# Editing an antibody against a Bacillota acyl carrier protein

The antibody Fv studied here covers a mixed surface on an acyl carrier protein from Bacillota, where hydrophobic side chains lie among polar loops, acidic residues and the C-terminal tail. All structures and outcomes described here are model predictions, and none comes from an experiment.

Target sequence: MEKKRIIEAIHEQVKAADFDDHGKAVLSMKDVADGQLIMDVLEELKSDTTFDFDFDLDKMELTVHNPEDDLDGFIRRHPSPQKCK

Starting design: VH: EVQLVESGGGLVQPGGSLRLSCAASGFTVLYIEIHWVRQAPGKGLEWVASIDDFFGKTSYADSVKGRFTISADTSKNTAYLQMNSLRAEDTAVYYCARGGTGKDLGGGFSRALFYWGQGTLVTVSS VL: DIQMTQSPSSLSASVGDRVTITCRASQSVVILLAWYQQKPGKAPKLLIYSASYLQSGVPSRFSGSRSGTDFTLTISSLQPEDFATYYCQQSYSYPFTFGQGTKVEIK

Predicted starting complex, target first:
């Protein structure tokens, strides 16, 4: 229930966000929930999604990254332990 | 358990319309790209369309642009393919498919299609 | 659009043989290349993603490799259940595109 509310709040901000040239947007979490709860929700959400995000606990800011606009950079930053390359 | 179930296939005349549904369970349609891939009888696979509902992005193959529309309804956890102005060459089995998540990727990045439905047949014939 | 040229179109091999299927992209897809197996009347099944990464539950006799824009699926010791059609697919650039498929028949 609280997880669903936090996810809906993030999605509403994403719909309104201005994404930069690298597919990133910075969202404020200050009025959403306490920082530990946000980190717990993001850890679960990360396992269920295809996009990336980074949470700055000190600033209460969430960076959401859509890889579509920076695919080569996204591949470099998310290397797999793979046989080729 | 991740499942995708297509429905809405059938026989339709050229120029007609049909809407396919992809009912999802075991994951949330909002959080991940959903794709439609088709296969004409005895032929290979052709990617048709994708939706990333979280970011509000859609993409289409040139062969279907302007005729097909992909959408999602998060309240029903279902994706749709609206097919208008159907042609004989649209005859195919239509699969819906889902990309991978952190659970599937082991820390890497991919847009491969990790889960597929069993398909629904669309026949466009006079 | 990125064209995926797959070869051979079909092959016959004996149980235990090493089988190699190739796929060439018309331009760079980096590592965003997947391999799928499809048996008659069934949906495709993911085998390999990111050129060389084995999907969970796929036998270790399957492997993938990349050299530039050339990609290879290898079955190290062909089994009777490997009778199927195999497809490569790039997911670097929309529209996503598949190779035309390789039908593998067991002698």
């Amino acid at each position: 229930m609280e997880k669903k509310r936090i996810i809906e709040a993030i999605h509403e901000q994403v719909k309104a966000a201005d994404f930069d040239d690298h597919g990133k947007a910075v969202l404020s979490m200050k009025d959403v929930a306490d920082g530990q709860l946000i980190m717990d929700v993001l850890e679960e959400l990360k396992s269920d999604t295809t996009f990336d995000f980074d949470f700055d606990l000190d600033k209460m800011e969430l960076t959401v990254h859509n890889p579509e606009d920076d695919l080569d950079g996204f591949i470099r930053r998310h290397p797999s332990p793979q046989k080729c390359k | 358990e991740v499942q995708l179930v297509e429905s809405g296939g059938g026989l339709v005349q050229p120029g007609g319309s049909l809407r396919l549904s992809c009912a999802a369970s075991g994951f949330t349609v909002l959080y991940i790209e959903i794709h439609w891939v088709r296969q004409a009888p005895g032929k290979g696979l052709e990617w048709v369309a994708s939706i990333d509902d979280f970011f509000g992005k859609t993409s289409y193959a040139d062969s279907v642009k302007g005729r097909f529309t992909i959408s999602a309804d998060t309240s029903k956890n279902t994706a749709y393919l609206q097919m208008n102005s159907l042609r004989a060459e649209d005859t195919a089995v239509y699969y819906c498919a889902r990309g991978g998540t952190g659970k599937d990727l082991g820390g890497g990045f991919s847009r491969a299609l990790f889960y597929w439905g069993q398909g629904t047949l669309v026949t466009v014939s006079s | 659009d990125i064209q995926m040229t797959q070869s051979p179109s079909s092959l016959s091999a004996s149980v235990g043989d090493r089988v190699t299927i190739t796929c060439r992209a018309s331009q760079s897809v980096v590592i965003l290349l997947a391999w799928y197996q499809q048996k008659p009347g069934k949906a495709p099944k993911l085998l390999i993603y990111s050129a060389s990464y084995l999907q969970s539950g796929v036998p270790s006799r399957f492997s993938g490799s990349r050299s530039g824009t050339d990609f290879t699926l290898t079955i190290s010791s062909l089994q009777p259940e490997d009778f199927a059609t195999y497809y490569c697919q790039q997911s670097y650039s929309y529209p996503f595109t598949f190779g035309q498929g390789t039908k593998v028949e067991i002698k």

HC and LC mark the binder's heavy and light chains, each numbered sequentially. Every variant is built on and compared with the reference, the best design so far.

## 1. What do HC Tyr31 to Leu and LC Ser52 to Asp do?

Predicted binding is greatly improved, and this variant becomes the reference. In CDR-H1, leucine keeps tyrosine's contact with target Thr49 but gives up Ile7 and Leu45. In CDR-L2, where serine only grazed target Lys83, aspartate rests against it and forms a backbone hydrogen bond with Cys84. LC Tyr53 also gains a bond to the backbone of target Ser80. A firmer hold on the tail may explain the gain, though neither edit is tested alone.

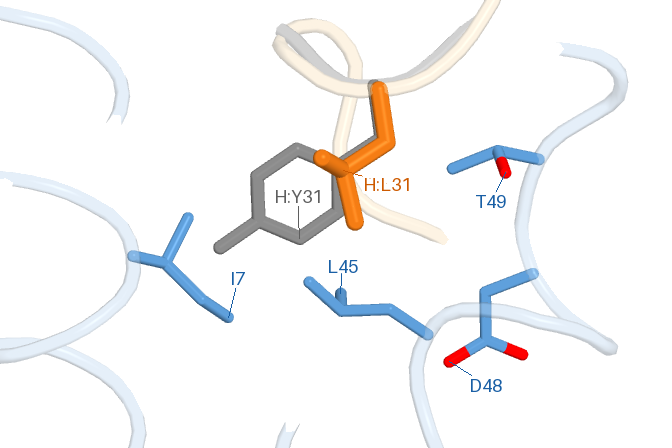
HC Tyr31 to Leu near target Ile7, Leu45, Asp48 and Thr49, with the old side chain gray, the new one orange and target residues blue. In every panel, a dashed line is a polar contact in that particular model; only those that persist from model to model count as bonds in the text.

## 2. How do LC Leu32 to Ile and LC Leu54 to Tyr fare?

The pair reduces predicted binding. LC position 32, in CDR-L1, touches target Ile75 either way, and the new CDR-L2 tyrosine makes fuller contact with target Gln82 and Cys84. However, LC Asp52 loses its packing against target Lys83, and LC Tyr53 lets go of target Ser80. The new tail contacts may come at the expense of better ones.

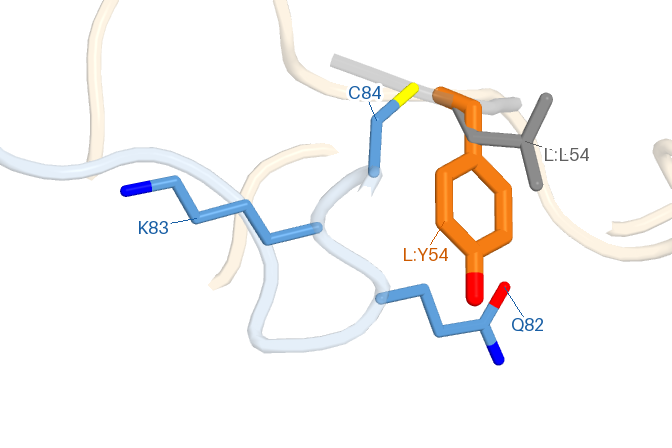
LC Leu54 to Tyr beside target Gln82, Lys83 and Cys84.

## 3. What follows from HC Phe55 to Ile?

Predicted binding is sharply reduced. This CDR-H2 ring sits among target Val14, Phe19, Phe51, Val64 and Asn66, and with isoleucine the binder cannot be placed reliably. A smaller, branched side chain probably fills this largely hydrophobic pocket poorly.

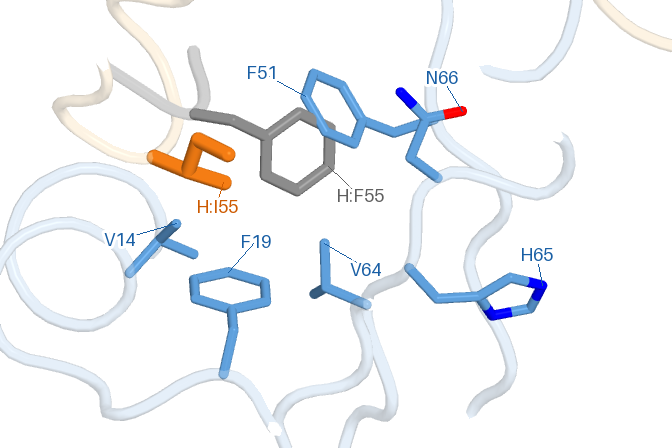
HC Phe55 to Ile with target Val14, Phe19, Phe51 and Val64.

## 4. What about LC Tyr92 to Phe with LC Tyr94 to Ile?

This variant has much reduced predicted binding. The two CDR-L3 positions keep their respective contacts, with target Leu71 and, faintly, Glu68. Elsewhere, packing around target Leu71 and Ile75 thins, and HC Glu33 approaches the like-charged target Glu68. The cost appears indirect and cannot be assigned to either edit.

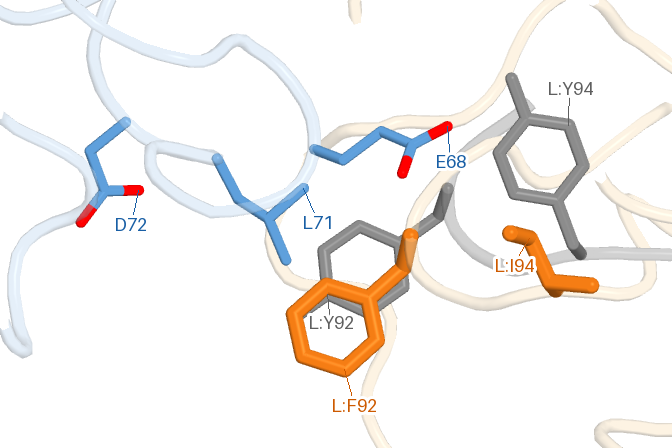
LC Tyr92 to Phe and LC Tyr94 to Ile near target Glu68, Leu71 and Asp72.

## 5. What comes of HC Phe55 to Thr and HC Gly108 to Leu?

Together they greatly reduce predicted binding, and no dependable pose emerges. Small, polar threonine seems a poor match for the pocket around target Phe19 and Phe51. Leucine could also crowd CDR-H3, where glycine only brushed target His78, Pro79 and Ser80.

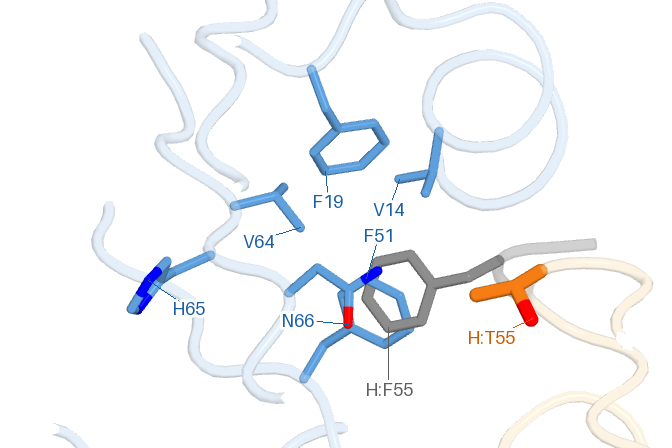
HC Phe55 to Thr with target Val14, Phe19, Phe51 and Val64.

## 6. How does HC Phe54 to Ile affect the design?

Predicted binding is strongly reduced. In CDR-H2, isoleucine still meets target His11, Val14 and Phe51, but loses Ile10 and the backbone hydrogen bond to His11. The salt bridge from HC Lys103 to target Asp48 also goes, although HC Thr28 gains bonds to that residue. The broad ring may help seat the neighboring loops.

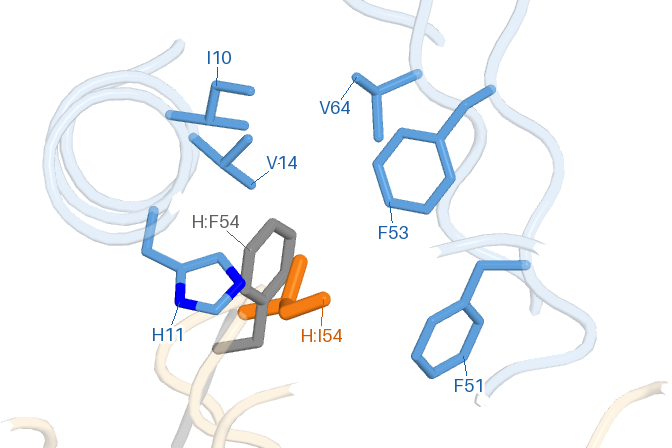
HC Phe54 to Ile against target Ile10, His11, Val14 and Phe51.

## 7. What happens with HC Phe109 to Gly and LC Tyr94 to Phe?

The result is a large reduction in predicted binding. The CDR-H3 phenylalanine lay against target Pro67, Leu71, Phe74, Ile75 and His78, whereas glycine hardly reaches Phe74, and the pose shifts. LC position 94 only skims target Glu68 before and after. Lost hydrophobic packing is the likelier cause, though this variant does not separate the edits.

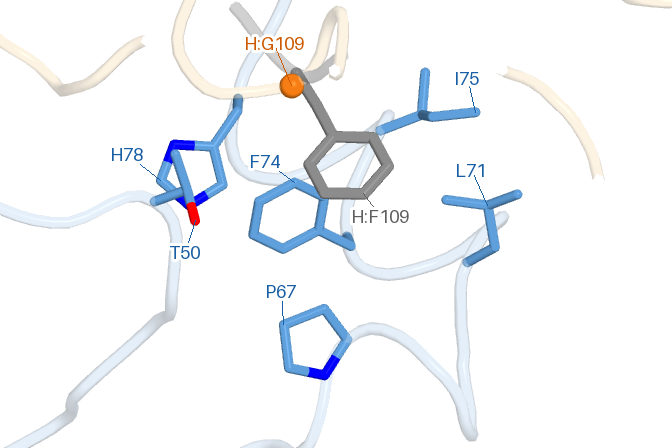
HC Phe109 to Gly among target Pro67, Leu71, Phe74, Ile75 and His78.

## 8. What does HC Gly102 to Arg do?

It improves predicted binding and is carried into the reference. Glycine at this CDR-H3 position offered only a backbone hydrogen bond with target Thr49. Arginine keeps it, adds bonds to the backbone of target Lys46, Thr50 and Phe51, and forms a salt bridge with target Asp52. Its reach and positive charge seem well matched to backbone carbonyls beside an acid.

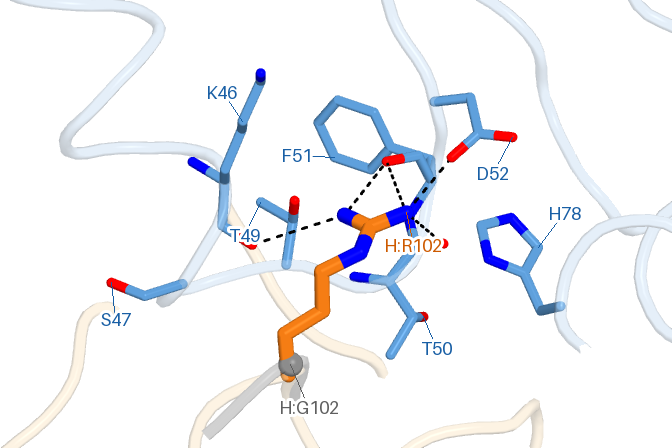
HC Gly102 to Arg alongside target Lys46, Thr49, Thr50, Phe51 and Asp52.

## 9. How do HC Gly108 to Ala and HC Phe109 to Pro turn out?

Predicted binding is heavily reduced. Alanine, like glycine, scarcely meets the target's tail. Proline touches target Phe74 and Ile75 but lacks the aromatic ring's contacts with Pro67 and Leu71. Both edits also restrict the backbone, which may disfavor the shape CDR-H3 needs.

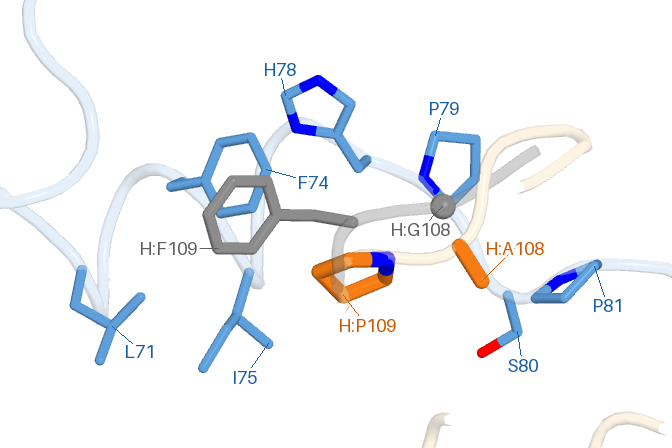
HC Gly108 to Ala and HC Phe109 to Pro near target Leu71, Phe74, Ile75 and Pro79.

## 10. What is the effect of HC Ile32 to Gln with HC Asp53 to Pro?

Predicted binding is improved, so both edits join the reference. In CDR-H1, isoleucine had no lasting target contact, while glutamine hydrogen bonds to the backbone of target Asp48. Proline preserves the backbone bond to target His11 and may stiffen CDR-H2 just ahead of its two phenylalanines. Either edit, or both, could be responsible.

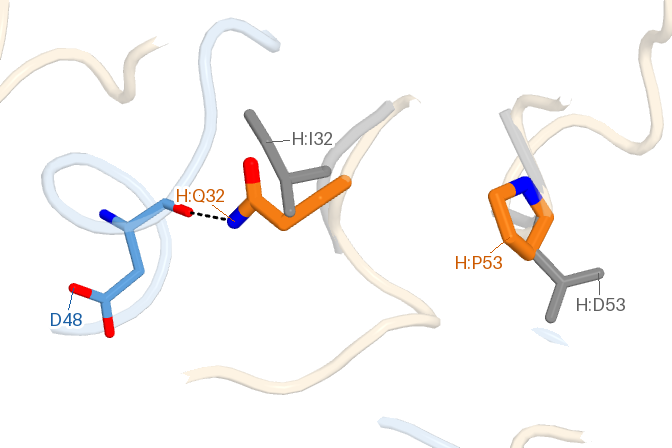
HC Ile32 to Gln and HC Asp53 to Pro, shown with target Asp48.

## 11. Where does HC Arg102 to Ser lead?

It leaves predicted binding greatly reduced. Serine bonds to the backbone of target Lys46 and Thr49, but the salt bridge with target Asp52 is gone, as is packing against Ser47, Thr50 and His78. A short hydrogen-bonding side chain apparently cannot stand in for a long, charged one.

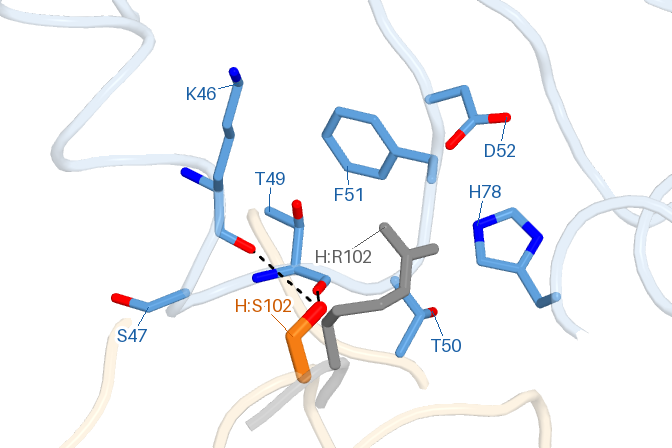
HC Arg102 to Ser near target Lys46, Thr49, Thr50 and Asp52.

## 12. What does LC Tyr94 to Phe do alone?

Predicted binding is essentially unchanged, and the reference keeps tyrosine. Contact with target Glu68 becomes fainter, but the hydroxyl seems dispensable. This points to HC Phe109 to Gly as the costly edit in variant 7, although the reference has since changed.

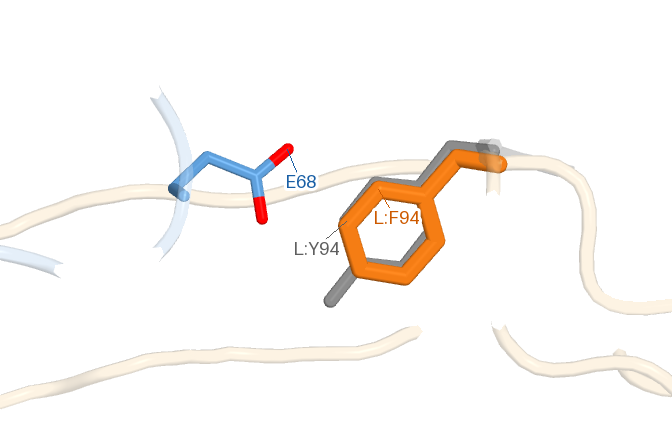
LC Tyr94 to Phe beside target Glu68.

## 13. What about HC Arg102 to Gly with LC Ile31 to Ser?

Predicted binding is reduced by a wide margin. Glycine gives up arginine's contacts, including the salt bridge with target Asp52, and serine in CDR-L1 loses isoleucine's contact with target Ile75. Neither new residue engages the target consistently, so both losses may contribute.

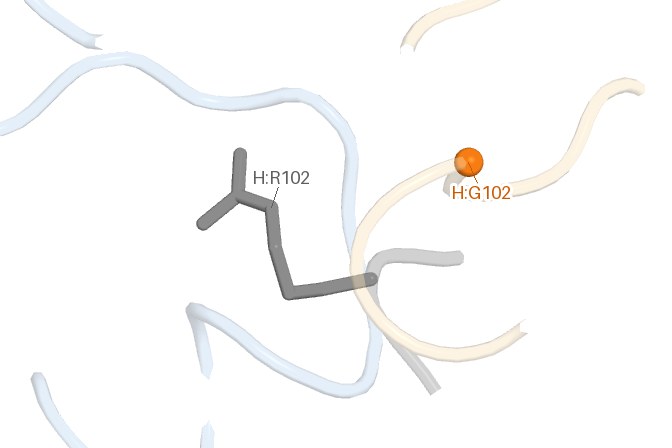
HC Arg102 to Gly, with the old binder laid onto the new pose and no target residue near enough to draw.

## 14. How does HC Thr101 to Ile fare?

This edit sharply reduces predicted binding. Threonine lay against target Asp48, whereas isoleucine meets Pro67 and Phe74. Next to it, HC Arg102 loses its contact with target Ser47 and its backbone bond with Thr49. The more hydrophobic side chain may draw CDR-H3 away from this polar loop.

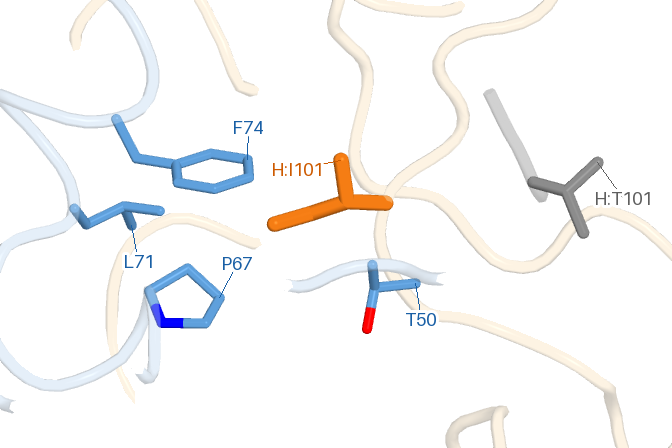
HC Thr101 to Ile near target Thr50, Pro67, Leu71 and Phe74, with the old binder laid onto the new pose.

## 15. What follows from HC Phe55 to Tyr and HC Thr101 to Tyr?

Predicted binding is greatly reduced, and the pose is too uncertain for contacts to explain why. The pocket around target Phe19 may not accept a hydroxyl, or a bulky ring may not fit where threonine met target Asp48.

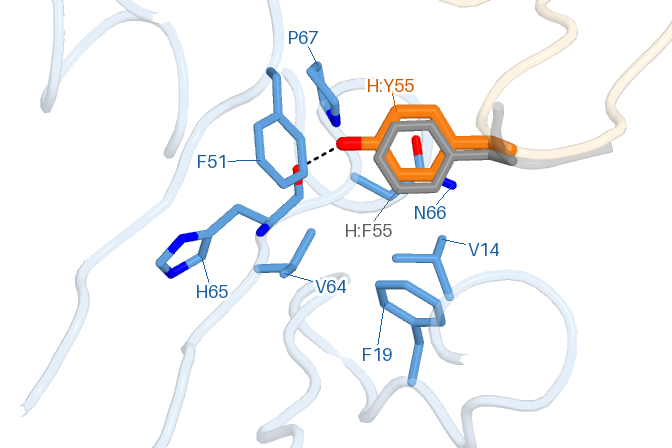
HC Phe55 to Tyr with target Val14, Phe19, Phe51 and Val64.

## 16. What comes of HC Leu31 to Glu and LC Leu54 to Lys?

The pair strongly reduces predicted binding. Glutamate retains leucine's contacts with target Leu45 and Thr49 but brings a negative charge close to Asp48. Lysine loses leucine's slight touch on target Cys84. Charge repulsion is a plausible cause, though the edits are not separated.

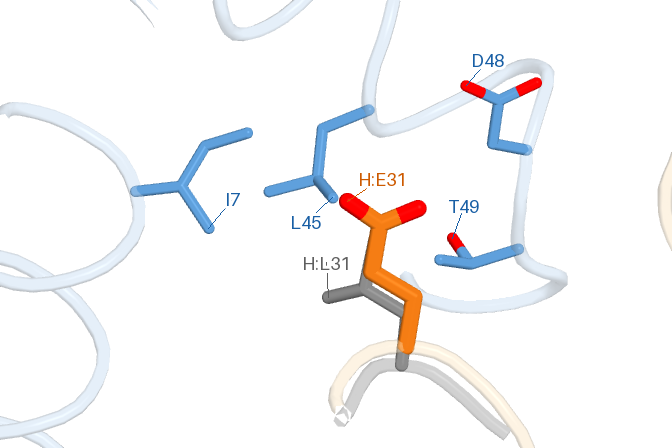
HC Leu31 to Glu near target Ile7, Leu45, Asp48 and Thr49.

## Which design comes out best?

Variant 10 does, with predicted binding greatly improved over the start and a confidently modelled interface. It carries HC Tyr31 to Leu, HC Ile32 to Gln, HC Asp53 to Pro, HC Gly102 to Arg and LC Ser52 to Asp.

Final design: VH: EVQLVESGGGLVQPGGSLRLSCAASGFTVLLQEIHWVRQAPGKGLEWVASIDPFFGKTSYADSVKGRFTISADTSKNTAYLQMNSLRAEDTAVYYCARGGTRKDLGGGFSRALFYWGQGTLVTVSS VL: DIQMTQSPSSLSASVGDRVTITCRASQSVVILLAWYQQKPGKAPKLLIYSADYLQSGVPSRFSGSRSGTDFTLTISSLQPEDFATYYCQQSYSYPFTFGQGTKVEIK

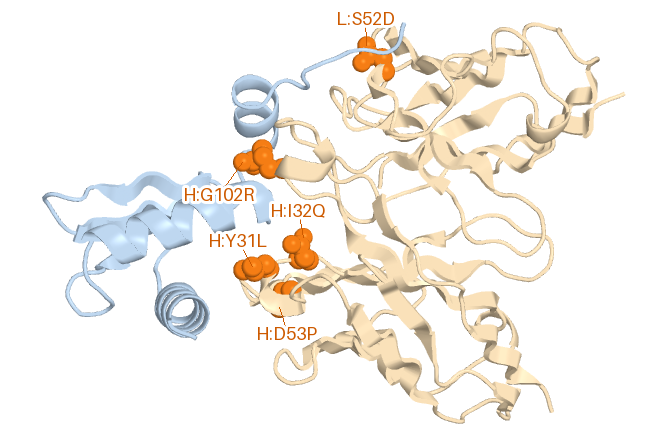
The final complex, with the target pale blue, the binder pale orange and side chains that differ from the start as orange spheres.

## What does this target want from a binder?

The predictions favor phenylalanines on two hydrophobic patches: HC Phe54 and HC Phe55 around target Val14 and Phe51, and HC Phe109 against target Pro67, Leu71 and Phe74. Aliphatic residues at LC positions 30 to 32 cover nearby target Ile75.

Along target Ser47 to Asp52, they favor polar and positive partners: HC Arg102, supported by HC Thr101, HC Lys103 and possibly HC Gln32. HC Arg111 pairs with target Glu68 and LC Tyr92 with target Asp72, while LC Asp52 and LC Tyr53 hold the tail, though none of these four is tested alone. LC position 94 accepts tyrosine or phenylalanine.

The predictions argue against shrinking the three phenylalanines, shortening HC Arg102 or placing a larger hydrophobic residue at HC position 101. More tentatively, they disfavor an acidic side chain beside target Asp48.